Variants of a minibinder against the KH-like domain of Der

The target was the KH-like domain of the GTPase Der from Azorhizobium caulinodans.

Target sequence: TRIPTNPLNRYLQEATDSHPPPAVSGRRVKIRYMTQPKARPPSFVLFCSRPEALPESYLRYITNGLREAFSLPGVPIRLTLREKG

Starting binder sequence: DLYDLARNFINFLGMIARQHPDDPRIQAVVRRNVRRVRRMIKYGFTLQELVDLIWQFLDAVDEVKEAEQ

Structure prediction before any mutation:
Amino acid sequence: TRIPTNPLNRYLQEATDSHPPPAVSGRRVKIRYMTQPKARPPSFVLFCSRPEALPESYLRYITNGLREAFSLPGVPIRLTLREKG
Amino acid sequence: DLYDLARNFINFLGMIARQHPDDPRIQAVVRRNVRRVRRMIKYGFTLQELVDLIWQFLDAVDEVKEAEQ
Repeated sequence: TRIPTNPLNRYLQEATDSHPPPAVSGRRVKIRYMTQPKARPPSFVLFCSRPEALPESYLRYITNGLREAFSLPGVPIRLTLREKG
Repeated sequence: DLYDLARNFINFLGMIARQHPDDPRIQAVVRRNVRRVRRMIKYGFTLQELVDLIWQFLDAVDEVKEAEQ
């Protein structure tokens, strides 16, 4: 299933507002944009600062919410993190 | 598909503009970047060029919002 970009990013804004990413070294990780390049398997790219600082529990929070919000069945979700180069 | 990623980003640019309908600085940043992405689609581009443009837009929006505070 291909999720349109605007509902996807509305979900992302709501999820990060409800449960902000943790601050690491006094600076909060900024999560800024998400896109879905591939529908089968559902594969997403998350644009964020310092992706190495995001705990796995936070990534699970994002992917569990994606599954619920968009009724994705129990297929694996692939999530790739991109940092500014 | 590289073109899909560019089209997805144009849709996102539109969403940002709609979230800030009365902010002329945000509107200008969005308009500029829509033109840039459209030129990329017309003349060809690499994934890295699109990624760089996405980050430049995100930074530009942050700069506008920080100046308002």

All the structures and binding effects described here were predicted by computation, and none was measured.

1. F12L was predicted to bind about as well as the starting design and was not kept. In the binder's first helix, Phe12 had rested against the target's Asn9 and Tyr33. Leucine held on to Tyr33 and traded Asn9 for the target's Thr5, while the binder's Phe9 lost its packing on Tyr33. An aromatic ring did not seem essential at position 12.

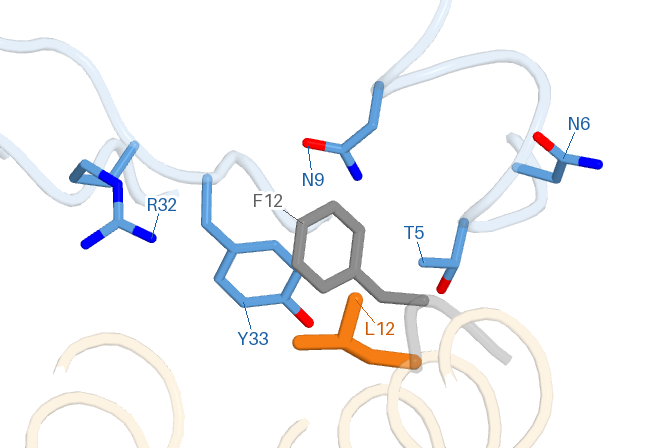
F12L, with the old side chain in gray, the new one in orange and target residues, including Thr5, Asn9 and Tyr33, in blue. The close-ups each come from a single predicted structure, whose polar contacts are dashed; the description keeps to bonds found in a majority of the models.

2. E66V left predicted binding essentially unchanged, so the starting design stood. Glu66, late in the binder's third helix, had formed a salt bridge with the target's Lys30, whereas valine found no lasting partner. That ion pair appeared dispensable.

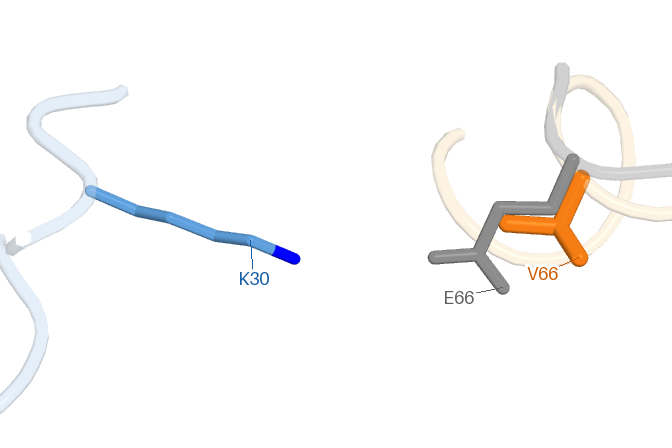
E66V beside the target's Lys30.

3. D59N also made little difference to predicted binding and was set aside. The neutral amide reduced a salt bridge between the binder's Asp59, in the third helix, and the target's Lys84 to a glancing contact, suggesting that this charge contributed little.

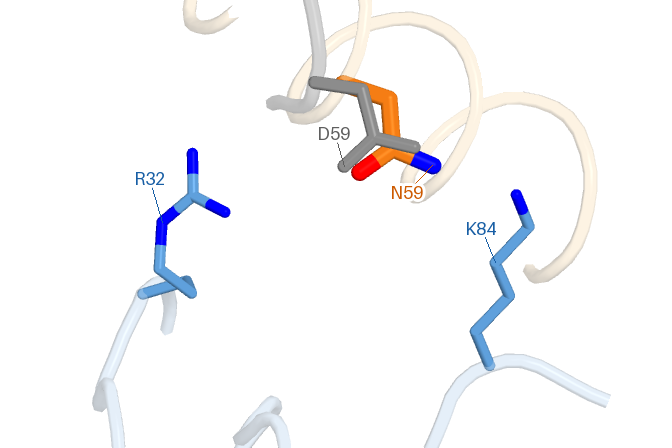
D59N with the target's Arg32 and Lys84.

4. The F12W mutant was predicted to bind worse than the start. Tryptophan lay against the target's Thr5 and Tyr33 and let go of Asn9, while the binder's Asp1 gained a salt bridge to the target's Arg2. Leucine had made the same exchange of partners without penalty, so the bulk of the indole is a likelier cause than the loss of Asn9.

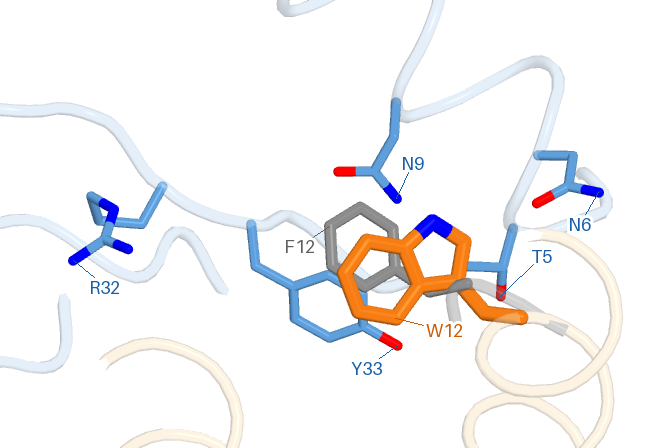
F12W among the target's Thr5, Asn9 and Tyr33.

5. With W55Y, predicted binding stayed level, and the edit was not adopted. Trp55, in the binder's third helix, had covered the target's Phe47, Cys48, Glu83 and Lys84. Tyrosine gave up packing on Cys48 but hydrogen-bonded to the target backbone there and at Arg82, perhaps making up for its smaller ring.

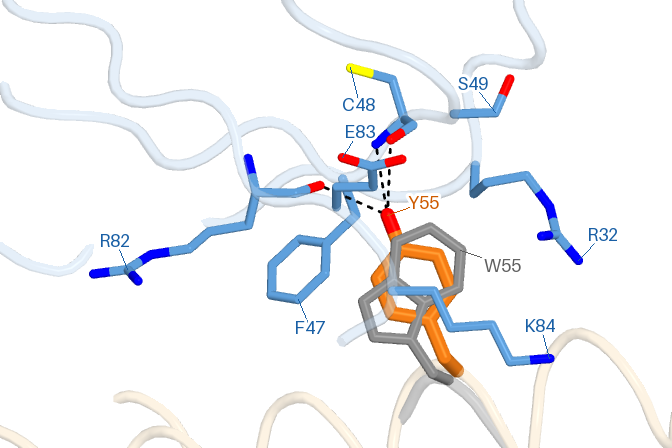
W55Y with the target's Phe47, Cys48, Arg82, Glu83 and Lys84.

6. F12I+V51W was predicted to bind far worse. The binder's Phe12 had sat against the target's Asn9 and Tyr33, and its Val51, in the third helix, against the target's Arg82. The mutant could not be placed reliably on the target, so there were no new contacts to interpret, and neither edit can be blamed alone.

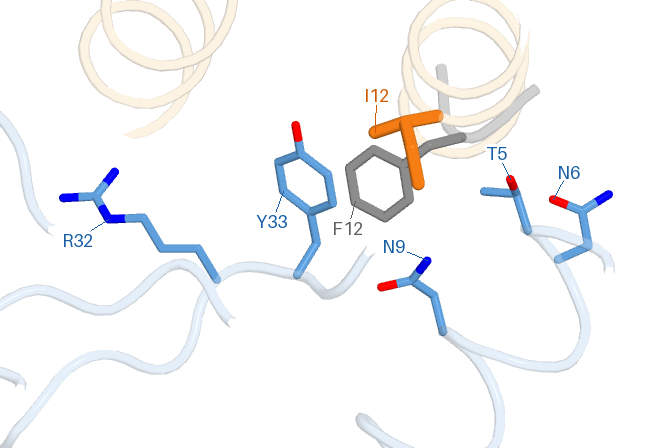
F12I with the target's Thr5, Asn9 and Tyr33.

7. D4V was predicted to bind better and became the best design so far. Asp4, early in the binder's first helix, had paired with the target's Arg2, while valine only brushed the target's Arg2, Gln36 and Pro37. These loop residues may prefer a nonpolar neighbor, although such light contacts hardly explain the gain.

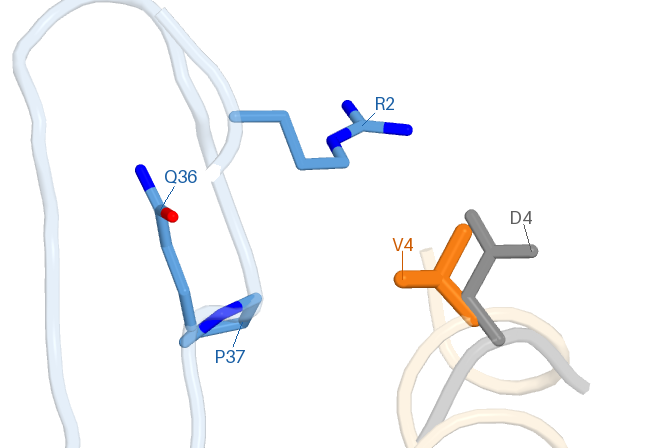
D4V near the target's Arg2, Gln36 and Pro37.

8. Adding F9I+N11E to the D4V design gave a mutant predicted to bind far worse. In the first helix, isoleucine scarcely reached the target's Tyr33, where the binder's Phe9 had packed, and the binder's Leu58 lost its hold on that ring too. Glutamate hydrogen-bonded to the target's Thr5 and packed against it, where the binder's Asn11 had made only faint contact. Uncovering Tyr33 may have outweighed the new bonds, but the edits were not tested separately.

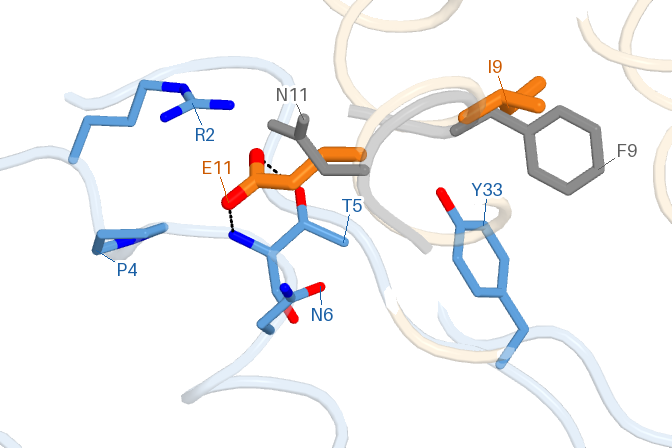
F9I+N11E with the target's Thr5, Asn6 and Tyr33.

9. F12Y was predicted to bind about as well as the best design so far and was not retained. Tyrosine preserved the packing on the target's Asn9 and Tyr33 and added Thr5, but the binder's Asn8 lost its hydrogen bond to that threonine. The gain and the loss may have cancelled.

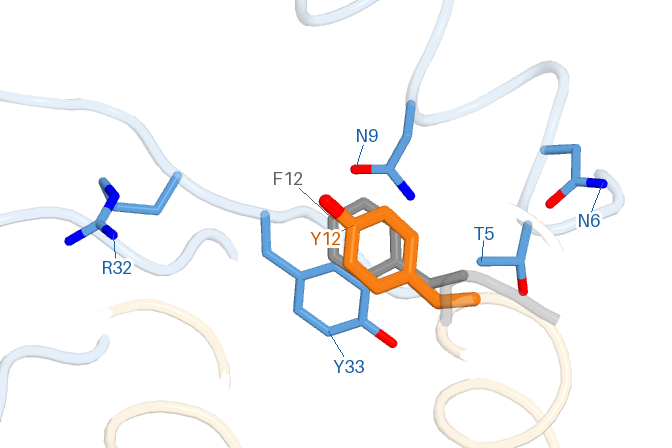
F12Y beside the target's Thr5, Asn9 and Tyr33.

10. For W55L, the prediction was worse binding. Leucine still met the target's Phe47, Glu83 and Lys84, but not Arg32 or Cys48, both of which tryptophan reached in this background. Since tyrosine had been tolerated, the site probably needs a broad aromatic face to span it.

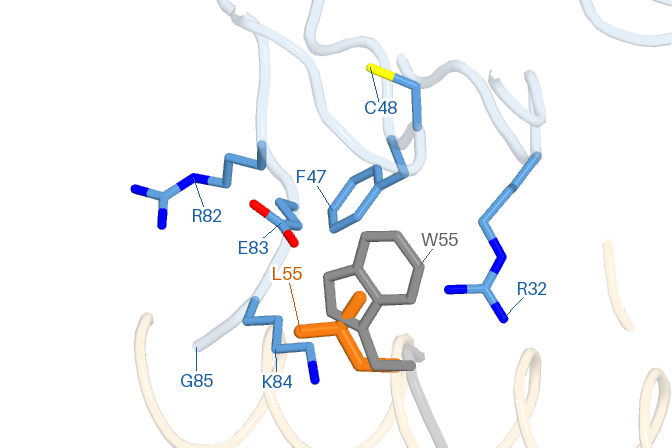
W55L with the target's Arg32, Phe47, Cys48, Glu83 and Lys84.

11. D59P was predicted to bind far worse. The salt bridge to the target's Lys84 disappeared, and proline merely grazed the target's Arg32. Asparagine had given up the same bridge harmlessly, so the trouble more likely lay in the backbone: proline lacks an amide hydrogen and could distort the third helix.

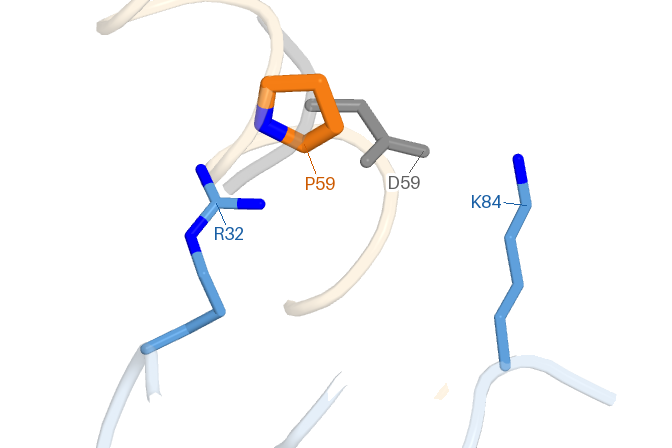
D59P near the target's Arg32 and Lys84.

12. The I54L mutant was also predicted to bind far worse. Like the binder's Ile54, leucine packed from the third helix onto the target's Tyr33 and Phe47. However, the binder's Phe9 and Leu58 both lost their packing on Tyr33, and its Asn8 lost a hydrogen bond to the backbone of the target's Gln36. The different branching may have unsettled the surrounding interface, beyond what a new salt bridge from the binder's Asp62 to the target's Lys30 could offset.

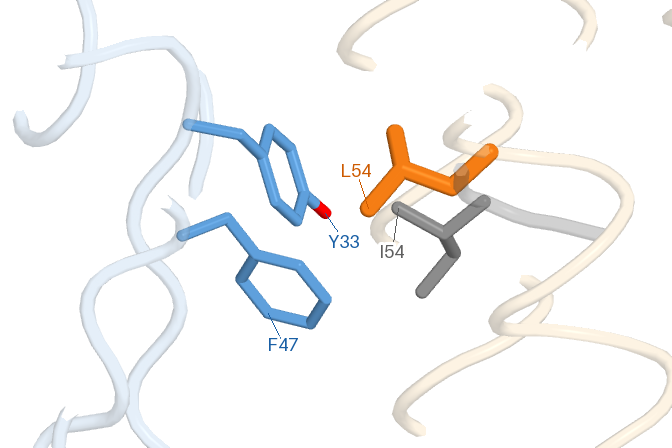
I54L with the target's Tyr33 and Phe47.

13. L58F was predicted to bind far better and was carried forward with D4V. From the third helix, phenylalanine packed against the target's Arg32 and Tyr33 as leucine had, though without the backbone hydrogen bond to Arg32. The binder's Phe9 gained a backbone hydrogen bond to Tyr33, and its Asn8 lost the one to the target's Gln36. A larger, flat ring plausibly fits more snugly against arginine and tyrosine side chains.

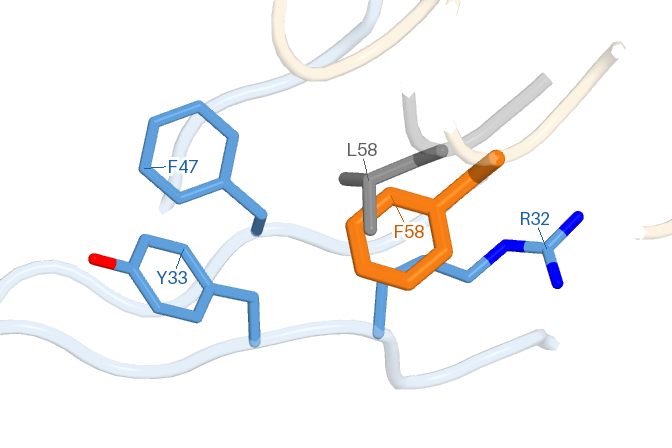
L58F among the target's Arg32, Tyr33 and Phe47.

14. K42R had no appreciable effect on predicted binding and was dropped. Position 42 lies in the binder's second helix, where neither lysine nor arginine made a persistent contact with the target.

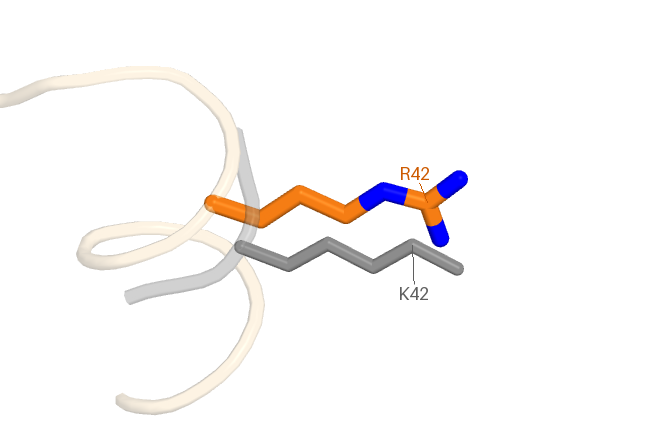
K42R, with no target residue near enough to be drawn.

15. V4I+L5M was predicted to bind better, and both edits joined the best design so far. The binder's Val4 had only skimmed the target's Arg2, whereas isoleucine packed against both Arg2 and Pro37. Next along the first helix, methionine kept leucine's contacts with the target's Thr35 and Pro37. Fuller nonpolar coverage of this patch could explain the gain, though the share of each edit is unknown.

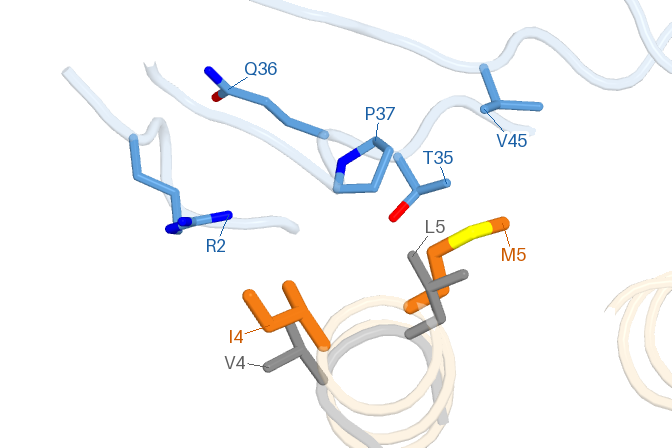
V4I+L5M with the target's Arg2, Thr35 and Pro37.

16. N8G+D59M was predicted to bind worse and was discarded. The binder's Asn8 had hydrogen-bonded to the target's Thr5, Thr35 and, once more, the Gln36 backbone. Glycine made none of these bonds, and methionine could not form the salt bridge to the target's Lys84. The binder's Phe9 lost its backbone bond to the target's Tyr33, while the binder's Asn11 and Phe12 gained backbone bonds to the target's Asn6. The tolerance of D59N points toward glycine as the cause, but neither edit was isolated.

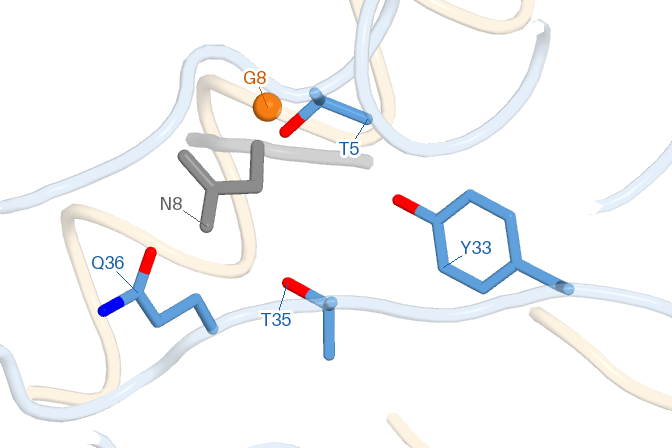
N8G with the target's Thr5, Tyr33, Thr35 and Gln36.

The best design overall was mutant 15, which differed from the start by D4I+L5M+L58F. It was predicted to bind far better than the starting design, with a confidently modelled interface.

Final sequence: DLYIMARNFINFLGMIARQHPDDPRIQAVVRRNVRRVRRMIKYGFTLQELVDLIWQFFDAVDEVKEAEQ

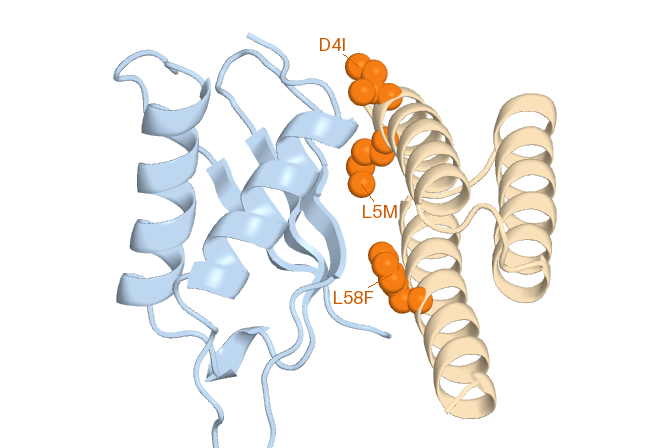
The whole final complex, with the target in pale blue, the binder in pale orange and the side chains that differ from the start as orange spheres.

The predictions favor a binder that surrounds the target's Tyr33 and Phe47 with hydrophobic side chains from its first and third helices. On the binder, that means Phe9, Ile54 and especially Phe58, with tryptophan or tyrosine at 55 and phenylalanine, tyrosine or leucine at 12. They also favor nonpolar Ile4 and Met5 against the patch around the target's Pro37, and probably the binder's Asn8 for its hydrogen bonds. The salt bridges from binder positions 59 and 66 each seemed optional. Best avoided are tryptophan at 12, leucine at 54 or 55 and proline within the helix at 59, along with the pairs F12I+V51W, F9I+N11E and N8G+D59M.